The target is a topoisomerase DNA-binding C4 zinc finger domain-containing protein from Eubacteriales, possibly just one domain of it. The site spans several strands and loops plus a helical stretch, mixing charged side chains with aromatic and aliphatic ones.

Target sequence: MNEFIREGWQDCDNCGKEYLVRKVKYPITDSAHTINCPYCYAIVGKVPKGTDDYDLLTKEEMLRRQEDYNSRPECPECGKKMVIREGYSKFWGCSNFPTCNGSRKIQE

The binder is a 116-residue nanobody, starting from: QVQLVESGGGLVQPRGSLRLSCAASGFLFKFYHMSWYRQAPGKEREMVSTINPNNGSTNYSDSVKGRFTISRDNAKNTVYLHMNSLKPEDTAVYYCNADDGFDDPWGQGTQVTVSS

Numbering is sequential along each chain, with no antibody scheme applied. All structures and binding effects here are model predictions, and experiments might show something different.

## Mutant 1: position 33

Changing histidine 33 to serine in CDR1 gives a large predicted loss. The histidine rests against target Val24 and Asp55 and hydrogen bonds to the backbone of Tyr54. Serine is probably too short to span that space, and the mutant cannot be placed reliably on the target.

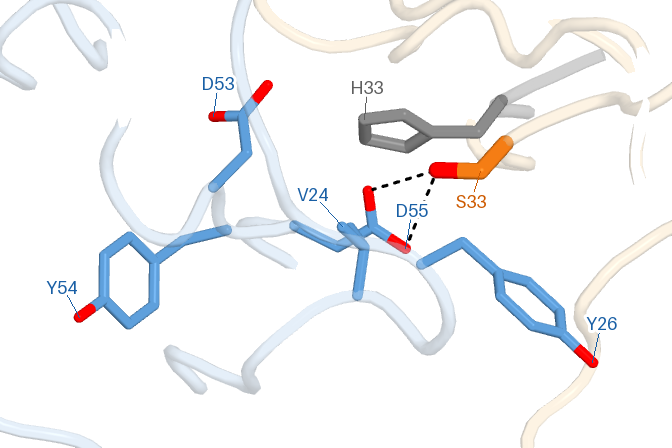
Binder histidine 33 to serine near target Val24, Tyr54 and Asp55, with the old side chain gray, the new one orange and target residues blue. In every panel, a dashed line is a polar contact in that particular model; a bond that most other predictions lack is treated as absent in the text.

## Mutant 2: position 102

With phenylalanine 102 to tyrosine in CDR3, the modelled interaction gets weaker. Phenylalanine lies against Met62, Arg65, Gln66 and Tyr69 on the target helix, and its backbone hydrogen bonds to target Lys25. Tyrosine loses Met62 and that bond. Contacts also change elsewhere, so the added hydroxyl may not be acting only locally.

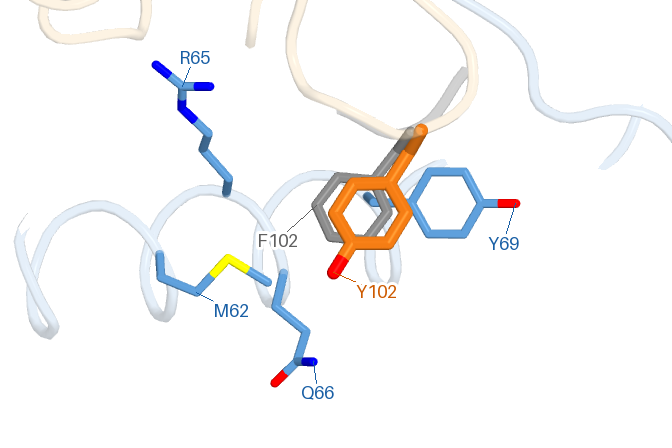
Phenylalanine 102 to tyrosine beside target Met62, Arg65, Gln66 and Tyr69.

## Mutant 3: position 32

Mutating tyrosine 32 to arginine in CDR1 is predicted to be deleterious. Tyrosine both packs against and hydrogen bonds to target Arg65. Arginine reaches target Asp55 and Leu57 and forms a salt bridge with Glu61, but it also brings a positive charge close to Arg65, and the binder shifts. That repulsion plausibly offsets the new pairing.

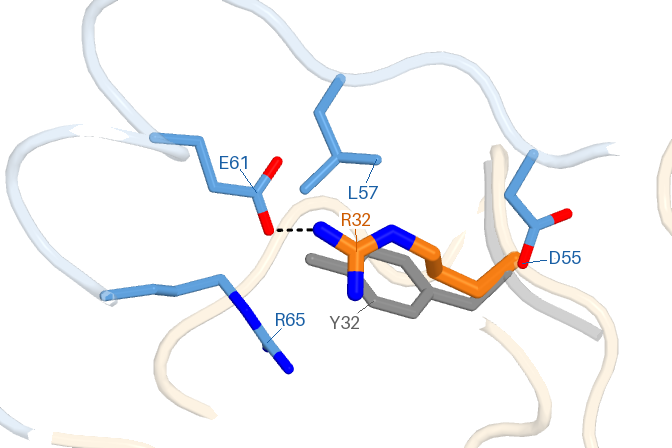
Tyrosine 32 to arginine near target Asp55, Leu57, Glu61 and Arg65, with the old binder overlaid on the new pose.

## Mutant 4: position 102

Predicted affinity decreases with phenylalanine 102 to asparagine. Of the ring's four partners on the target helix, only Tyr69 remains, and binder Asp99 loses its backbone hydrogen bond to target Arg22. A small polar amide seems unable to cover the same surface.

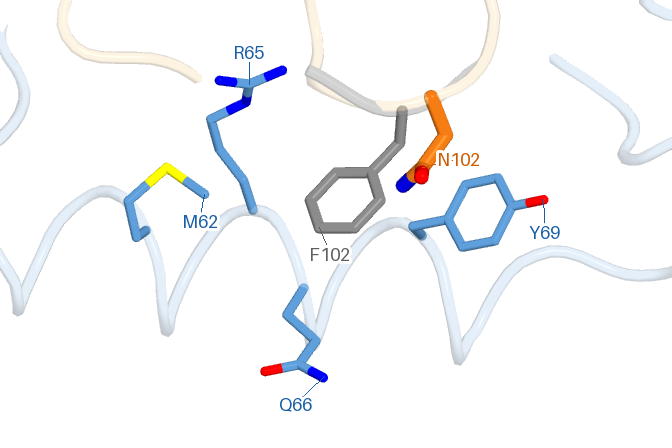
Phenylalanine 102 to asparagine beside target Met62, Arg65, Gln66 and Tyr69.

## Mutant 5: positions 55 and 100

Combining asparagine 55 to glutamate in CDR2 with aspartate 100 to phenylalanine in CDR3 makes the modelled interaction much weaker. Asn55 hydrogen bonds to the backbone of target Thr34, while Asp100 forms a salt bridge with target Arg72. No dependable binding arrangement emerges for the mutant, and either mutation could be responsible.

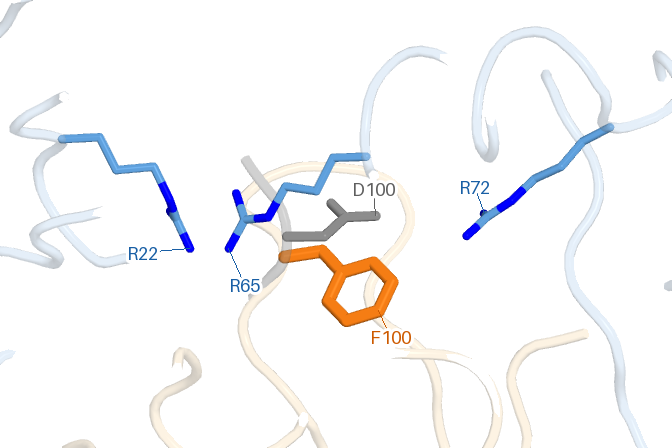
Aspartate 100 to phenylalanine near target Arg22, Arg65 and Arg72.

## Mutant 6: positions 32 and 100

Together, tyrosine 32 to leucine and aspartate 100 to asparagine give a predicted gain. Leu32 only grazes target Arg65, giving up the tyrosine's hydrogen bond. Asn100 loses the salt bridge to target Arg72 but settles against Arg65 and hydrogen bonds to it through its own backbone. Binder Phe31 also picks up target Leu57 and Thr58. This mutant alone cannot apportion the credit, and both mutations enter the working design.

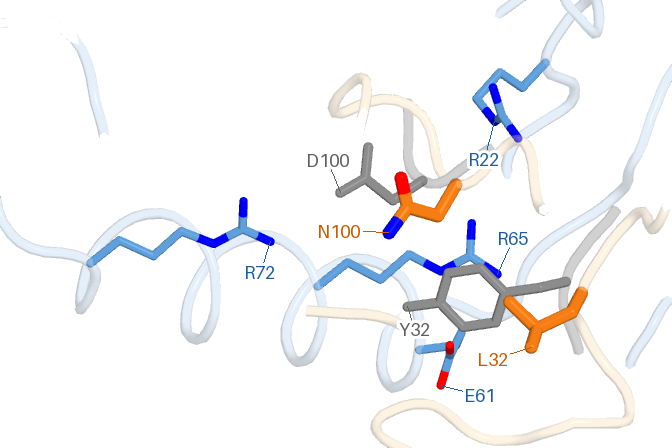
Tyrosine 32 to leucine and aspartate 100 to asparagine near target Arg22, Glu61, Arg65 and Arg72.

## Mutant 7: positions 31 and 57

Pairing phenylalanine 31 to leucine in CDR1 with serine 57 to alanine in CDR2 is predicted to be neutral. Leu31 lets go of target Leu57 and Thr58 but retains Glu61 and the backbone bond to Arg65. Ala57 touches the target's His33 just as serine does. Small gains elsewhere may compensate for the missing ring, and the working design stays unchanged.

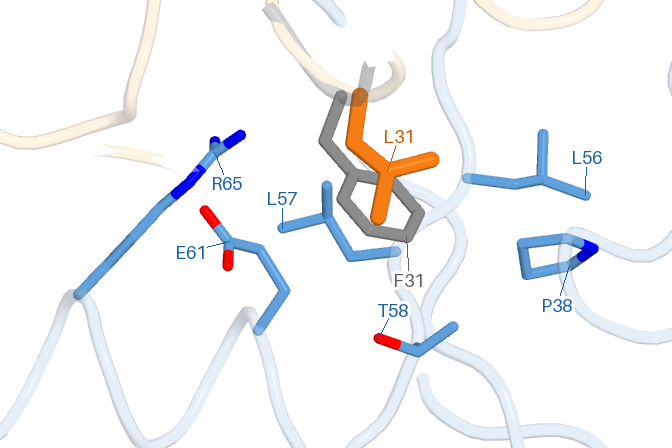
Phenylalanine 31 to leucine beside target Leu57, Thr58, Glu61 and Arg65.

## Mutant 8: position 102

For phenylalanine 102 to glutamate, predicted affinity decreases sharply. Glutamate makes no lasting contact in place of the ring's packing on the helix. Binder Asp99 also loses hydrogen bonds to target Arg22 and Lys25, and Asn100 stops packing against Arg65. This suggests that the ring helps hold its stretch of CDR3 in place.

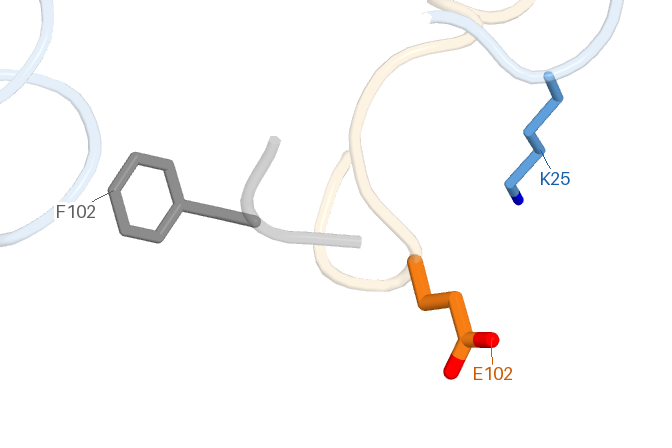
Phenylalanine 102 to glutamate with target Lys25, the old binder overlaid on the new pose.

## Mutant 9: position 33

The histidine 33 to lysine mutant scores below the working design in the model. Lysine keeps the contact with target Val24 and adds a hydrogen bond to the backbone of Tyr26. However, binder Tyr37 loses its packing on that same tyrosine, and binder Phe31 and Asn54 each lose a contact. A long, flexible chain may suit this spot less than a compact ring.

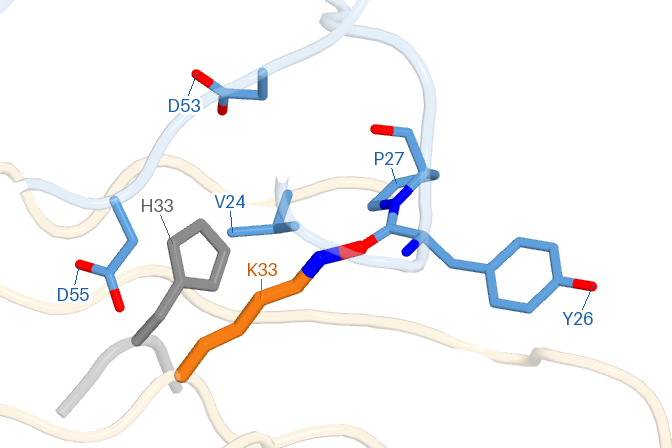
Histidine 33 to lysine near target Val24, Tyr26, Asp53 and Asp55.

## Mutant 10: position 102

Phenylalanine 102 to tyrosine, now alongside Leu32 and Asn100, leaves predicted affinity about the same. Tyrosine keeps target Arg65 and Tyr69 while losing Met62 and Gln66. The contacts do not readily explain why it is tolerated here and costly in mutant 2. The working design keeps phenylalanine.

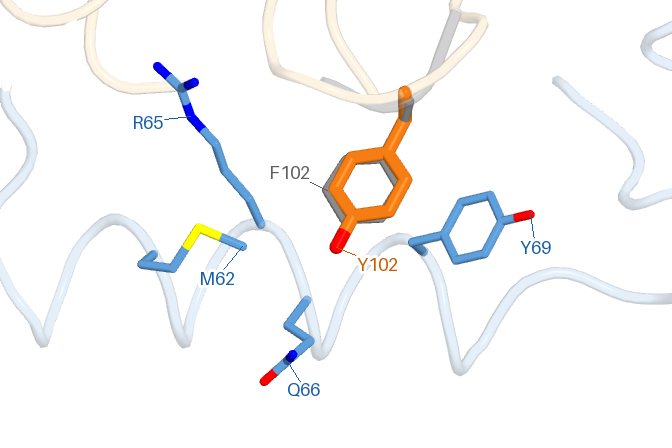
Phenylalanine 102 to tyrosine in the updated binder, beside target Met62, Arg65, Gln66 and Tyr69.

## Mutant 11: positions 31 and 103

Making phenylalanine 31 to tyrosine together with aspartate 103 to phenylalanine brings a predicted loss. Tyr31 preserves the old ring's contacts. In CDR3, Asp103 only brushes target Lys25 in the current model, whereas Phe103 lies against target Tyr69, Arg72, Val83 and Ser95. The extra packing leaves the loss unexplained, and neither mutation can be singled out.

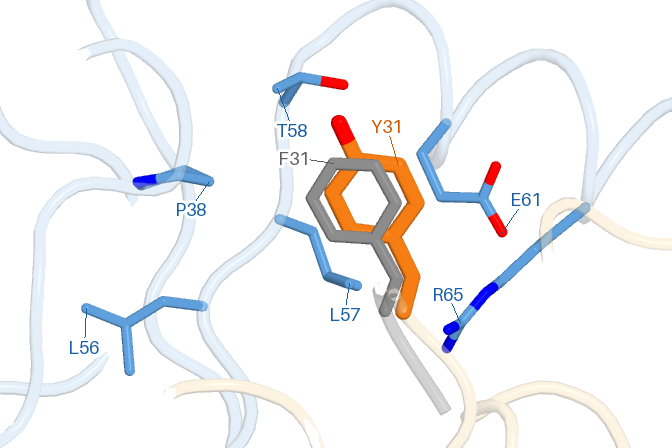
Phenylalanine 31 to tyrosine beside target Leu57, Thr58, Glu61 and Arg65.

## Mutant 12: position 104

The modelled interaction gets weaker with aspartate 104 to proline in CDR3. The aspartate forms a salt bridge with target Arg72 in the working design, and proline finds no stable partner. Losing the charge is a likely cause, though proline also restricts the loop's backbone.

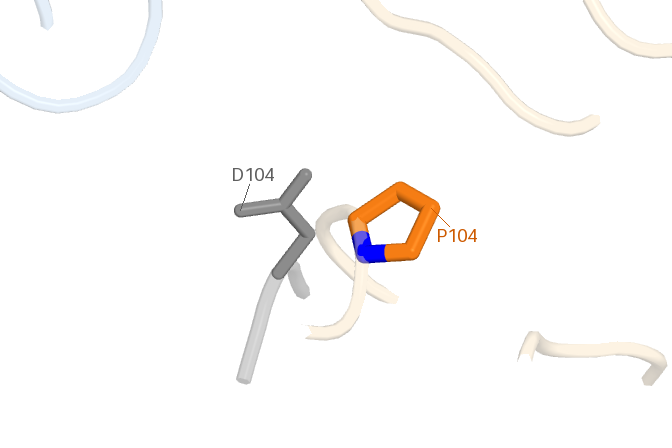
Aspartate 104 to proline, with the old binder overlaid on the new pose and no target residue near enough to draw.

## Mutant 13: position 28

Changing leucine 28 to glutamine in CDR1 is predicted to be beneficial. Leucine touches only target Arg64, while glutamine lies against both Arg64 and Glu61. A neutral polar side chain plausibly suits this charged face of the helix better. Binder Asn97 also gains a hydrogen bond to target Lys25, and Gln108 packs against target Arg85. Gln28 joins the working design.

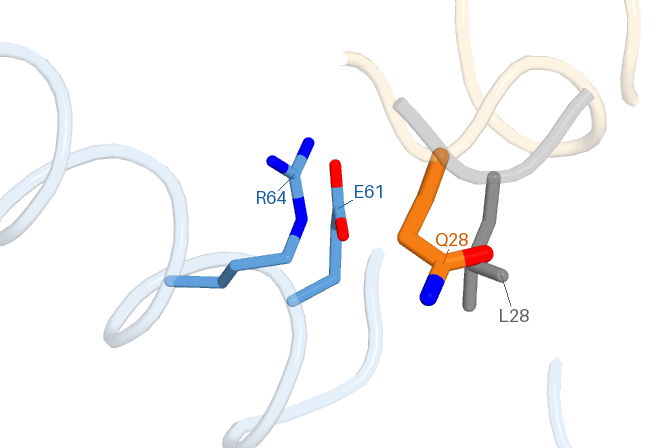
Leucine 28 to glutamine beside target Glu61 and Arg64.

## Mutant 14: positions 52 and 54

Two CDR2 mutations, asparagine 52 to aspartate and asparagine 54 to aspartate, produce a large predicted loss. Asn52 hydrogen bonds to target Asp53 and the backbone of Tyr54. Asn54 bonds to the backbone of target Asn36 and touches Leu56. The mutant has no convincing placement, possibly because it swaps hydrogen bond donors for negative charges beside an acidic strand.

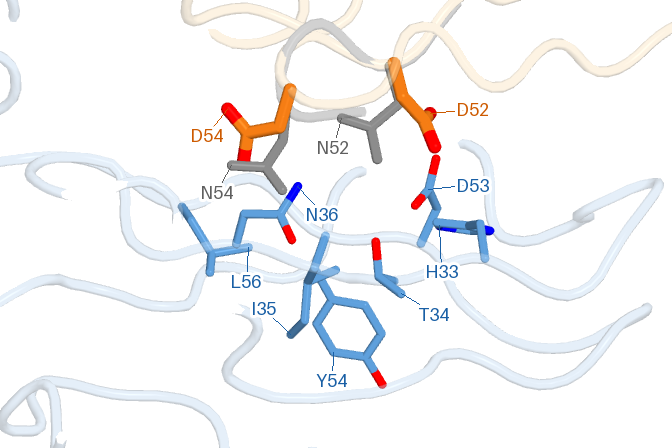
Asparagines 52 and 54 to aspartate near target Asn36, Asp53, Tyr54 and Leu56, with the mutant overlaid on the earlier pose.

## Mutant 15: positions 33 and 102

With histidine 33 to leucine and phenylalanine 102 to aspartate, predicted affinity decreases. Leu33 trades target Val24 for Tyr26 and Asp55, while Asp102 has no consistent contact with the target. The binder's N-terminal contacts also rearrange. Losing the phenyl ring fits the earlier polar substitutions at 102, but leucine's share is unknown.

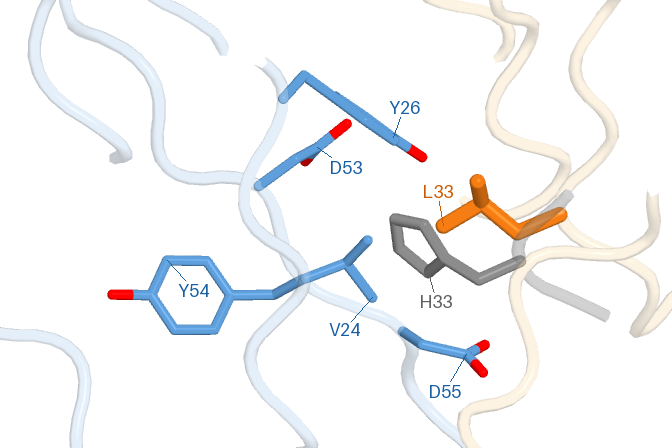
Histidine 33 to leucine near target Val24, Tyr26 and Asp55.

## Mutant 16: positions 99 and 102

Aspartate 99 to leucine plus phenylalanine 102 to isoleucine is predicted to be strongly deleterious. Asp99 anchors CDR3 through a salt bridge and backbone bond to target Arg22, plus a hydrogen bond to the backbone of Lys25. Neither new side chain holds on to the target, and the binder moves. Hydrophobicity alone appears insufficient to replace this combination of charge and ring.

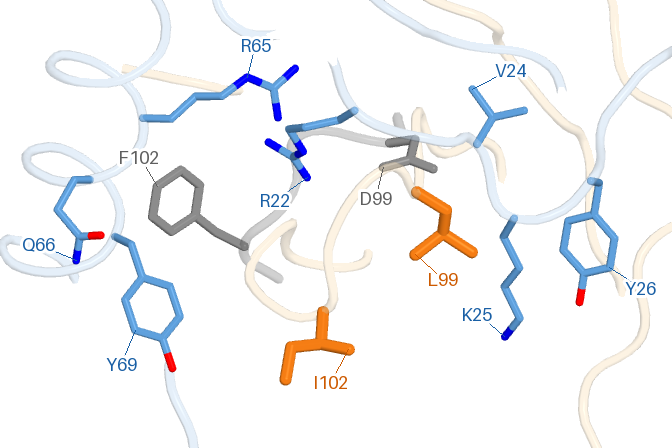
Aspartate 99 to leucine and phenylalanine 102 to isoleucine near target Arg22, Lys25, Arg65 and Tyr69.

## Mutant 17: position 100

Changing asparagine 100 to aspartate, the starting residue, gives a predicted loss. Aspartate keeps the contacts with target Arg65 and restores the salt bridge to Arg72, but sits close to the negative charge of target Asp68. Binder Val2 also loses target Val83 and Ile84. This single change supports a contribution from Asn100 in mutant 6, perhaps through avoiding repulsion.

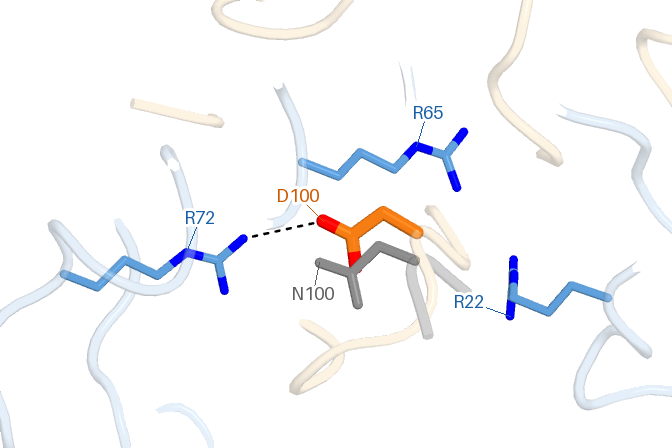
Asparagine 100 to aspartate near target Arg22, Arg65 and Arg72.

## Mutant 18: position 103

The aspartate 103 to asparagine mutant scores below the working design in the prediction. Asp103 now packs against target Tyr69 and Lys81 and forms a salt bridge with Arg72. Asparagine maintains none of this, the binder shifts, and its Val2 and Gln3 lose contacts with target Ile84. Since the two side chains are similar in shape, charge is probably what matters.

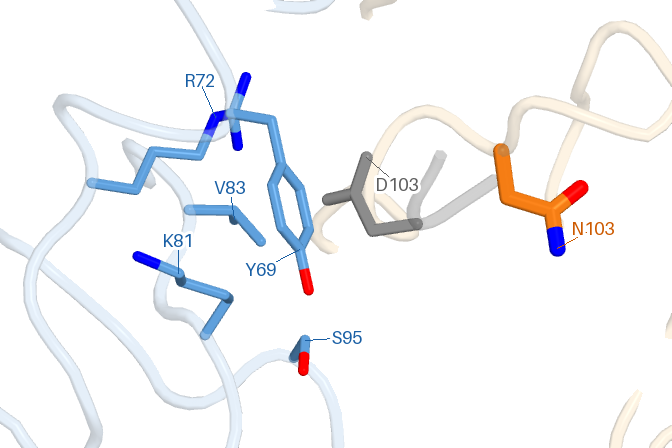
Aspartate 103 to asparagine near target Tyr69, Arg72 and Lys81.

## Mutant 19: position 52

With asparagine 52 to valine, the modelled interaction gets much weaker. Valine's side chain cannot hydrogen bond to target Asp53 or the backbone of Tyr54, and it only skims Asp53. Binder Gln28, Phe31 and Asn54 also lose contacts, suggesting that the amide helps seat both CDR1 and CDR2.

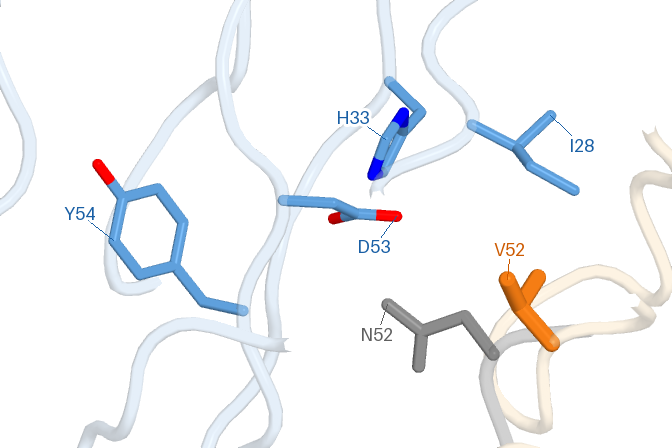
Asparagine 52 to valine near target Asp53 and Tyr54.

## What the predictions favor

The best design is mutant 13, which carries leucine 28 to glutamine, tyrosine 32 to leucine and aspartate 100 to asparagine. Its predicted affinity is higher than the starting design's, and its interface is modelled with confidence.

Final sequence: QVQLVESGGGLVQPRGSLRLSCAASGFQFKFLHMSWYRQAPGKEREMVSTINPNNGSTNYSDSVKGRFTISRDNAKNTVYLHMNSLKPEDTAVYYCNADNGFDDPWGQGTQVTVSS

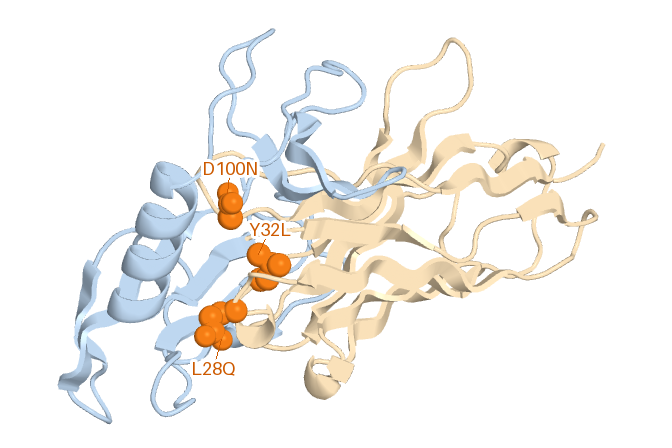
The final complex, with the target pale blue, the binder pale orange and the side chains that differ from the start as orange spheres.

Along the target helix, the predictions favor an aromatic ring at binder position 102. Phenylalanine is the safest choice, tyrosine depends on context, and small polar or acidic residues are best avoided. Neutral amides suit position 28, beside target Glu61 and Arg64, and position 100, against target Arg65. Leucine is accommodated at 32, although its own benefit is untested, while arginine there is disfavored.

Toward the target's strands, the models favor histidine at 33 against Val24 and asparagine at 52 for hydrogen bonds to Asp53 and Tyr54. Avoid serine or lysine at 33, valine at 52, and a pair of aspartates at 52 and 54.

Finally, the predictions favor keeping binder Asp103 and Asp104, which pair with target Arg72 and Lys25 in the final model. Asp99, paired with target Arg22, also looks worth keeping, though it is never changed alone. Before adding a charge, check all its neighbors: at both 32 and 100, a new salt bridge comes with a like charge nearby and a predicted loss.